Interviewer: The target is regulatory protein RecX from Chloroflexota.

Target sequence: MVYSKEEQRAWSRALRYLSTRPRSEAEMEKYLLANHSGEVVAKTIDLLKLEDLVNDVSFAELWVRSRMENRPRSAALIRKELAMKGIGSSISDEFTAELDDLENAYILVSEKLSKSTFASYGELYAKAKRYLLGKGFAYSVISSTTQRYWSEIRD

Starting minibinder: MKKELEEIRKILEENPGKKEYKAALEVMLSLLESIEDEDEVYSAAYKIINEFGLFGPSDGIEKIFDKSDEPEEIIEELRKEIKSLDN

Predicted complex (target, then binder):
Amino acid sequence: MVYSKEEQRAWSRALRYLSTRPRSEAEMEKYLLANHSGEVVAKTIDLLKLEDLVNDVSFAELWVRSRMENRPRSAALIRKELAMKGIGSSISDEFTAELDDLENAYILVSEKLSKSTFASYGELYAKAKRYLLGKGFAYSVISSTTQRYWSEIRD
Amino acid sequence: MKKELEEIRKILEENPGKKEYKAALEVMLSLLESIEDEDEVYSAAYKIINEFGLFGPSDGIEKIFDKSDEPEEIIEELRKEIKSLDN
Repeated sequence: MVYSKEEQRAWSRALRYLSTRPRSEAEMEKYLLANHSGEVVAKTIDLLKLEDLVNDVSFAELWVRSRMENRPRSAALIRKELAMKGIGSSISDEFTAELDDLENAYILVSEKLSKSTFASYGELYAKAKRYLLGKGFAYSVISSTTQRYWSEIRD
Repeated sequence: MKKELEEIRKILEENPGKKEYKAALEVMLSLLESIEDEDEVYSAAYKIINEFGLFGPSDGIEKIFDKSDEPEEIIEELRKEIKSLDN
């Protein structure tokens, strides 16, 4: 198959962009459109997908796995991150459906606060809230998590 | 804070090497130093860390911030990290 010079340049740019990390289809499209026509970009993306160099399902799976292995976040924040990468809601819902925000928040708080002491529930709640908000947890999860933790450290 | 988060995102999208990582940390430091509310400093730090993404060298910074109990510690550790990237 013979490719135009613009098609060859788009392909080279795409491979360079992928060399630093996996990219979603939407990220690749935005990147290539900066320098190439829509027709060239569409052809380049089709070829990248055929070669399995761009795959939104694999991207989402890796994103969720990486988050939960080392740096847990709420399911809602992970879905927002994936939406910002252009991942469709059905894909992001598939990989976030089994996440347990209450249990993950409890693990995070237990690890963060294990060596701290607190004079009151209010002091515990303030510290847990600012930590868990940053990781994307809803107030209801924060409240339930801190109540559970408080009851356990008193016993 | 929205403007600073967009700036960090743009820096990291282009080609996140050591230079870009340092520039993003410098934007983070500038923002956090301007915040007076203790709870807001903590929350802002984690929102900014989320912009570094999963596939870059940000894991060490998050672990350091996870161990910090006070905003001053977060700011100090961030300054240390920026300085270490000068070597």

Designer: The structures are computed, so every binding effect is a prediction rather than a measurement.

Interviewer: Is the N50F+F55L variant predicted to bind the target more strongly?

Designer: No, it appears to bind far more weakly, with no reliable placement. Binder Asn50 originally hydrogen-bonds to target Arg73 and the Gly134 backbone, which a phenylalanine side chain cannot do. Binder loop residue Phe55 rests against target Arg21, Leu62 and Trp63, so either swap could matter.

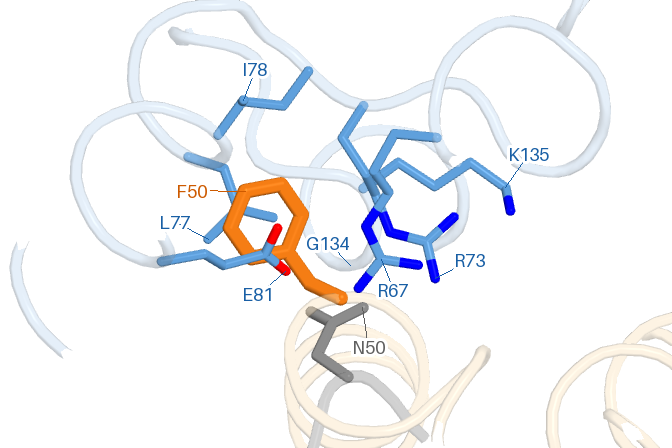
N50F is overlaid on the earlier pose near target Arg73 and Gly134, with the old side chain gray, the new orange and target residues blue. The close-ups each come from a single predicted structure, whose polar contacts are dashed; the description keeps to bonds found in a majority of the models.

Interviewer: Claim: N50E+G53E+E62W binds better than the reference, our best design so far. Agree or disagree?

Designer: Disagree; predicted binding is much worse, and the pose is uncertain. The binder's Glu62, on helix 4, forms salt bridges with target Arg71, Arg73 and Lys135. Neutral, bulky tryptophan probably suits that positive cluster poorly.

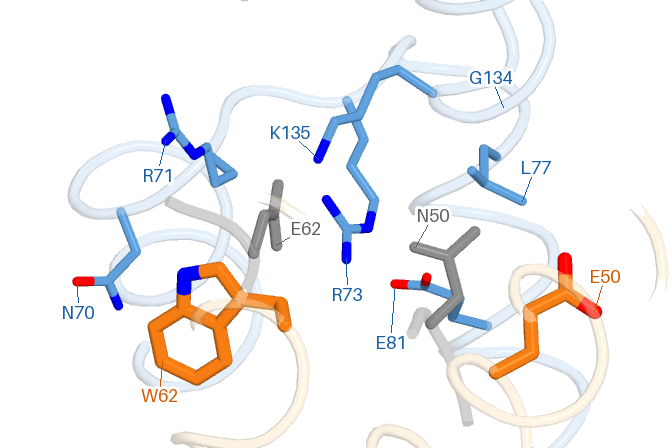
E62W and N50E are shown with target Arg71, Arg73 and Lys135.

Interviewer: Weaker or stronger: the binder with Y46E+E62W?

Designer: Much weaker in the prediction, without a trustworthy pose. Besides losing Glu62, the binder gives up Tyr46 on helix 3, which lies against target Tyr131, Gly134 and Lys135. Glutamate is unlikely to replace that flat ring.

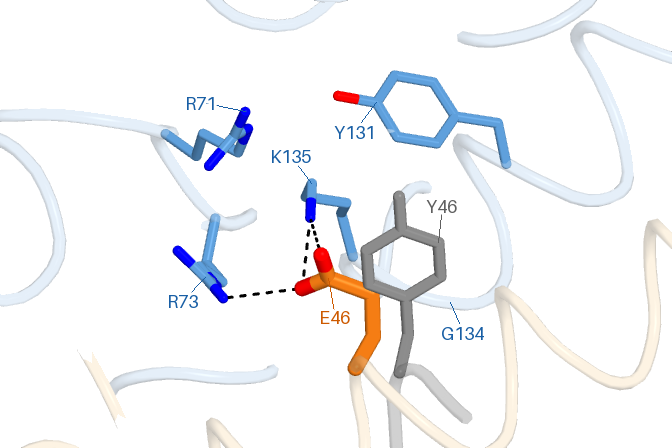
Y46E is shown with target Tyr131, Gly134 and Lys135.

Interviewer: Would Y42F+F65I tighten or loosen the grip on the target?

Designer: Tighten it, as modelled, so this becomes the reference. Binder Phe42 stays against target Arg130 but loses tyrosine's hydrogen bond to Lys112, while binder Ile65 makes no lasting contact. Elsewhere, binder Leu54 gains target Glu81, Met84 and Lys85. That may help, but neither swap can be credited alone.

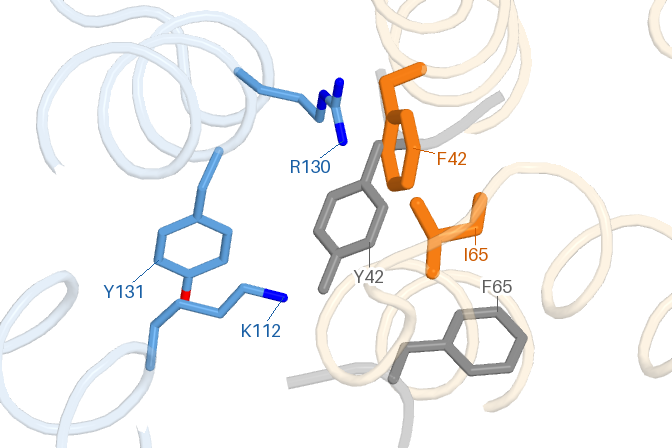
Y42F and F65I appear with target Lys112, Arg130 and Tyr131.

Interviewer: Does N50L+L54R sacrifice binding strength?

Designer: Yes, much predicted strength is sacrificed, and no dependable pose emerges. Leucine cannot keep binder Asn50's hydrogen bond to target Arg73, and binder Arg54 would bring positive charge near target Lys85.

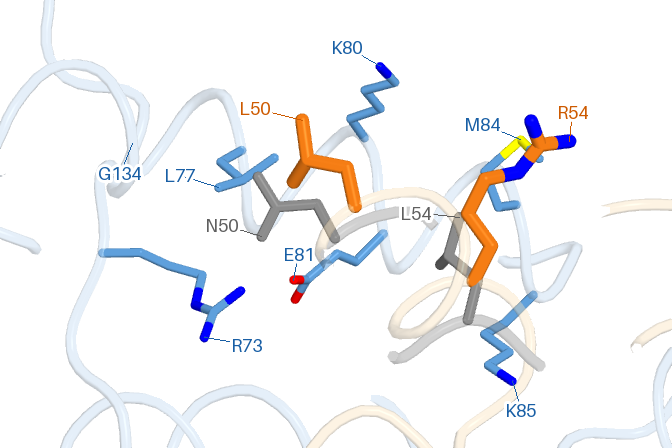
L54R and N50L are overlaid on the earlier pose near target Arg73, Met84 and Lys85.

Interviewer: Is E13R+E38Q+L54F predicted to bind more strongly?

Designer: No, it appears to bind more weakly. Binder Gln38 loses glutamate's salt bridge to target Arg130, a plausible cost. Binder Phe54 sits against target Arg21, Pro22, Leu62 and Trp63 instead of the Met84 patch, while binder Arg13 only grazes the target.

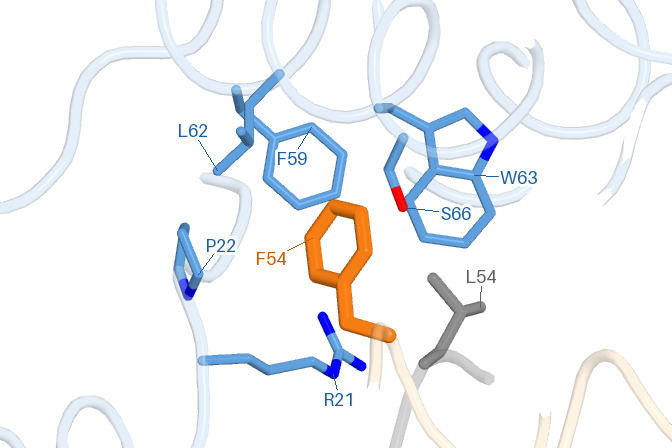
L54F appears near target Arg21, Leu62 and Trp63, with the old binder overlaid on the new pose.

Interviewer: Claim: Y46G+D59Q is a better binder than the reference. Agree or disagree?

Designer: Disagree; it is expected to bind far worse and cannot be placed reliably. Glycine removes the binder's ring over target Gly134 and may destabilize helix 3. Binder Asp59 also surrenders the charge that pairs with target Arg71.

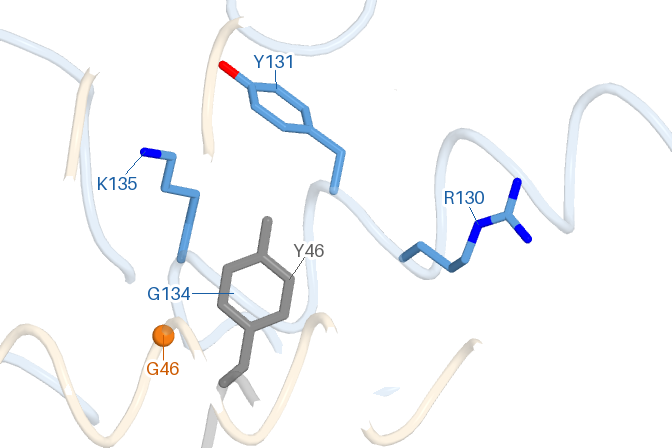
Y46G is drawn with target Tyr131 and Gly134.

Interviewer: Weaker or stronger: F42M+Y46F+D59P?

Designer: Far weaker by prediction, with the pose unresolved. The binder's rings against target Arg130 and Gly134 both change, and the acid facing target Arg71 disappears. Proline may also distort helix 4, so losing Tyr46's hydroxyl need not be the binder's problem.

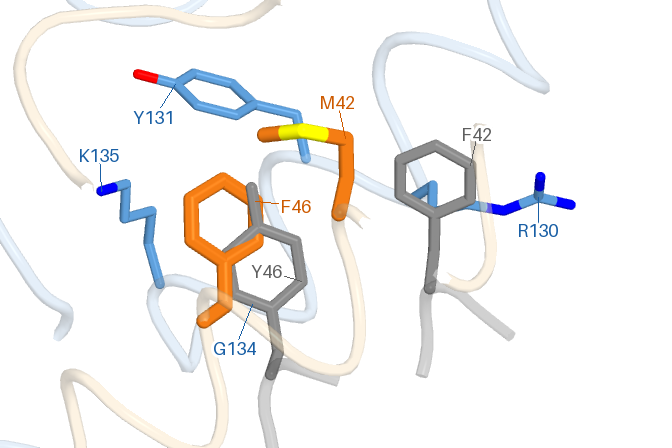
Y46F and F42M are drawn with target Arg130 and Gly134.

Interviewer: Would F42E+L54D+D69G tighten or loosen the grip?

Designer: Loosen it greatly, as computed. Binder Glu42 and Asp54 form salt bridges with target Lys112 and Arg21, respectively. However, the binder loses Phe42's packing and Glu38's bridge at target Arg130, plus Asp69's bridges to target Lys112 and Lys127. The new pairs apparently cannot compensate.

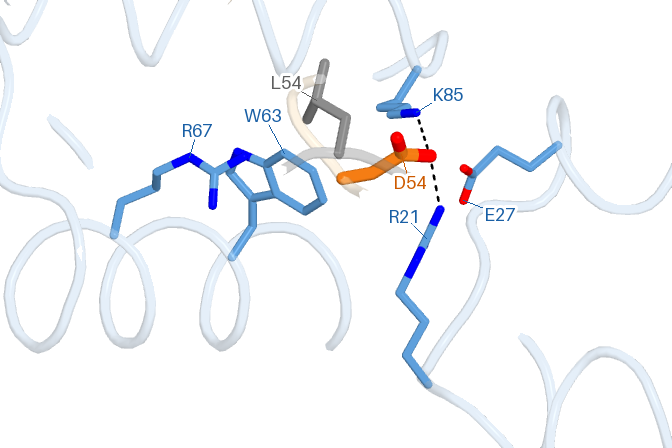
L54D appears near target Arg21 and Trp63, with the old binder overlaid on the new pose.

Interviewer: Does E13D+D39Q sacrifice binding strength?

Designer: Yes, predicted strength falls. Binder Asp13 gains a salt bridge to target Lys30, but binder positions 38 and 39 both lose theirs to target Arg130, and binder Leu54 leaves target Met84 and Lys85. Those losses probably outweigh the gain.

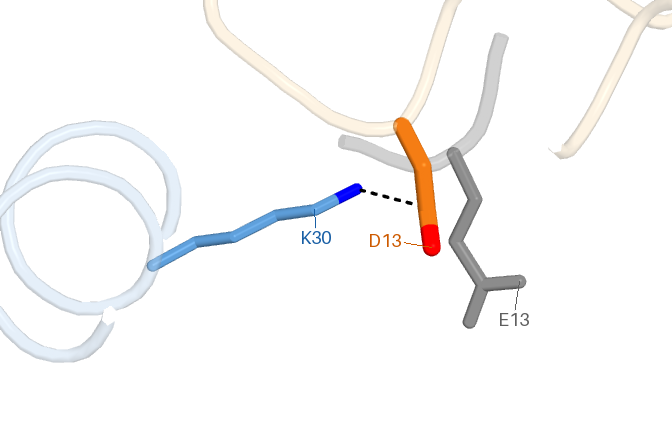
E13D is shown with target Lys30.

Interviewer: Is D59K+D69W predicted to bind more strongly?

Designer: No, it appears much weaker, and the pose shifts. Binder Trp69 lies against target Lys112, Leu113 and Lys127 but lacks aspartate's salt bridges, while binder position 59 loses target Arg71. Removing acids likely hurts against such a positive surface.

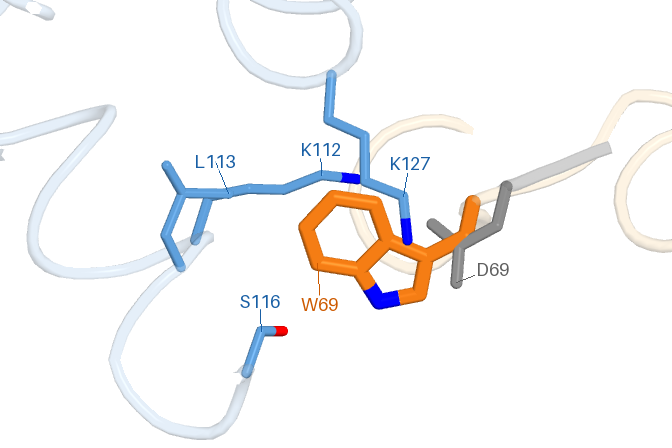
D69W is shown with target Lys112, Leu113 and Lys127.

Interviewer: Claim: N15R+E62I binds better than the reference. Agree or disagree?

Designer: Disagree; modelled binding is far worse, with no convincing placement. Binder Asn15 only brushes target Tyr31, so the likelier cause is replacing binder Glu62, whose charge matches target Arg71, Arg73 and Lys135.

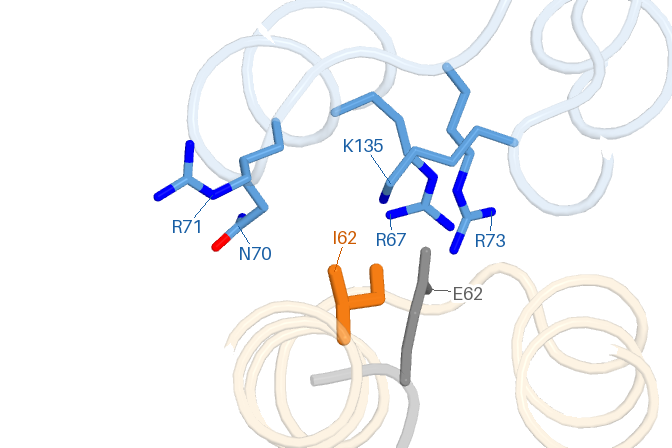
E62I appears with target Arg71, Arg73 and Lys135.

Interviewer: Weaker or stronger: N15K+Y46E+S68R?

Designer: Much weaker, the prediction suggests, and the pose is unclear. The binder again loses its ring over target Gly134. Binder Ser68's backbone hydrogen-bonds to target Lys112, so arginine there might add repulsion.

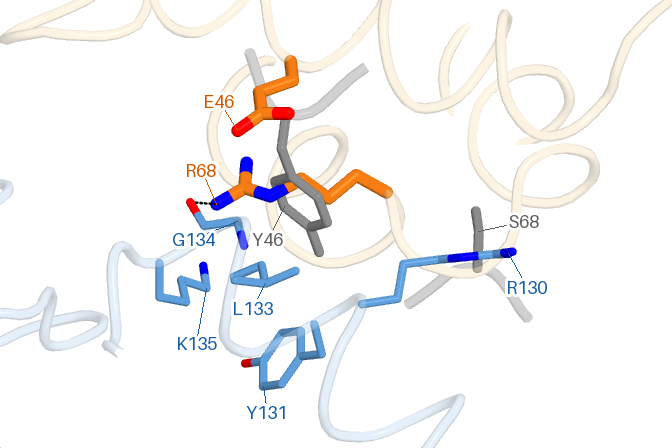
Y46E and S68R appear with target Arg130, Tyr131 and Gly134.

Interviewer: Would G53P+K67D tighten or loosen the grip?

Designer: Tighten it, by prediction, and both swaps join the reference. Where glycine hardly reaches the target, binder loop residue Pro53 nestles against target Trp63, Glu81 and Met84, perhaps also stiffening the loop. Binder Lys67 only skims target Lys112, whereas aspartate pairs with target Arg71. Binder Glu51 gains a bridge to target Lys80, though binder Asn50 loses target Arg73 and binder Leu54 loses its packing. Either swap could drive the gain.

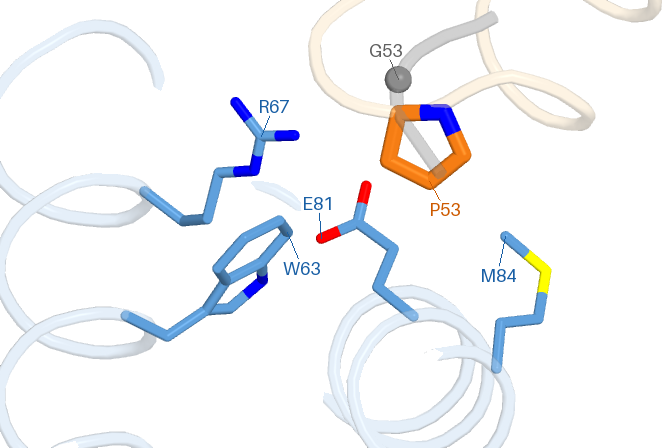
G53P is drawn with target Trp63, Glu81 and Met84.

Interviewer: Does D39E+L54G+D59E sacrifice binding strength?

Designer: No, predicted strength improves, making this the reference. Binder Glu39 keeps the bridge to target Arg130. Binder Asp59 has no steady partner by now, but the longer glutamate reaches target Arg67, which may explain the gain. Binder Leu54 now makes little contact, so glycine probably costs little.

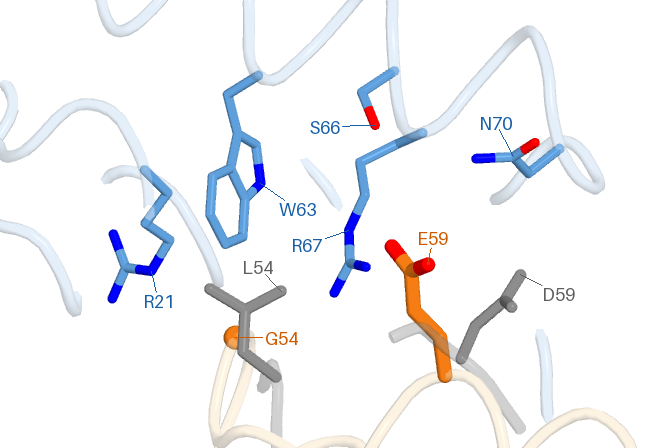
L54G and D59E are drawn with target Arg21, Trp63 and Arg67.

Interviewer: Is E38K+Y46S+E51V predicted to bind more strongly?

Designer: No, it appears far weaker and has no credible pose. The binder reverses a charge facing target Arg130, removes the acid paired with target Lys80, and shrinks the side chain covering target Gly134. Each could contribute.

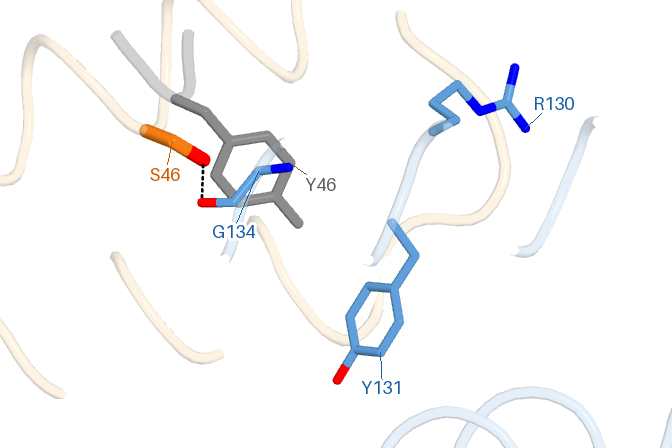
Y46S is shown with target Arg130, Tyr131 and Gly134.

Interviewer: Claim: N15I+F42D is a better binder than the reference. Agree or disagree?

Designer: Disagree; computed binding is much worse. Binder Ile15 extends its contact from target Tyr31 to Arg16 and Tyr17. Binder Asp42 bridges to target Arg130, but binder Glu38 and Glu39 lose that partner, and binder Glu51 loses target Lys80. An acid at 42 may compete with its neighbours, where phenylalanine complements them.

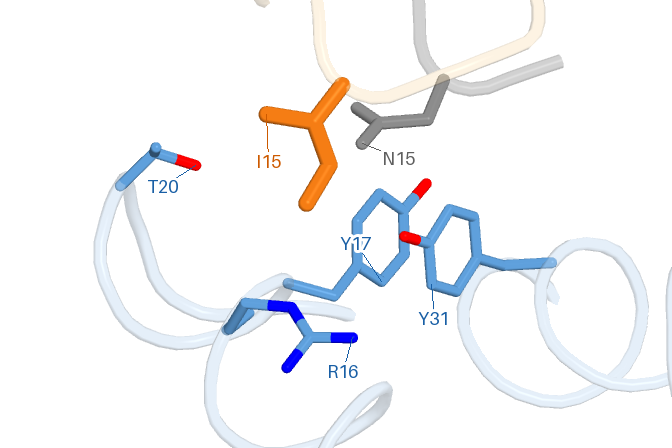
N15I is shown with target Arg16, Tyr17 and Tyr31.

Interviewer: Which design comes out best overall?

Designer: The one carrying D39E+Y42F+G53P+L54G+D59E+F65I+K67D. It is predicted to bind far better than the start, with a confidently modelled interface.

Final sequence: MKKELEEIRKILEENPGKKEYKAALEVMLSLLESIEDEEEVFSAAYKIINEFPGFGPSEGIEKIIDDSDEPEEIIEELRKEIKSLDN

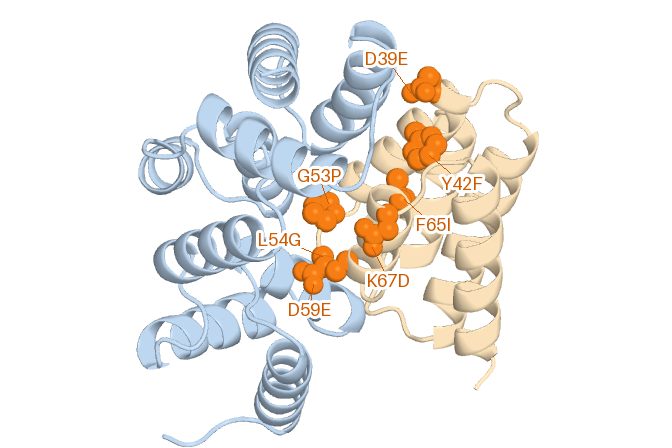
The final complex shows the target in pale blue, the binder in pale orange and side chains changed from the start as orange spheres.

Interviewer: What does this target want from a binder?

Designer: The predictions favor acids facing its arginines and lysines. On binder helix 3, Glu38 and Glu39 meet target Arg130, and Glu51 meets target Lys80. On binder helix 4, Glu59, Glu62, Asp66 and Asp67 engage the target's Arg67, Arg71, Arg73 and Lys135, while binder Asp69 reaches target Lys127.

They also favor close packing: binder Phe42 on target Arg130, binder Tyr46 over target Gly134, and binder Pro53 against target Trp63 and Met84. Polar binder Asn50 adds a hydrogen bond to the target backbone.

They disfavor variants that remove the central acids, replace binder Tyr46 or Asn50, or put an acid at binder position 42. Because the swaps come in groups, these individual preferences remain inferences. Weigh each new contact against those it displaces.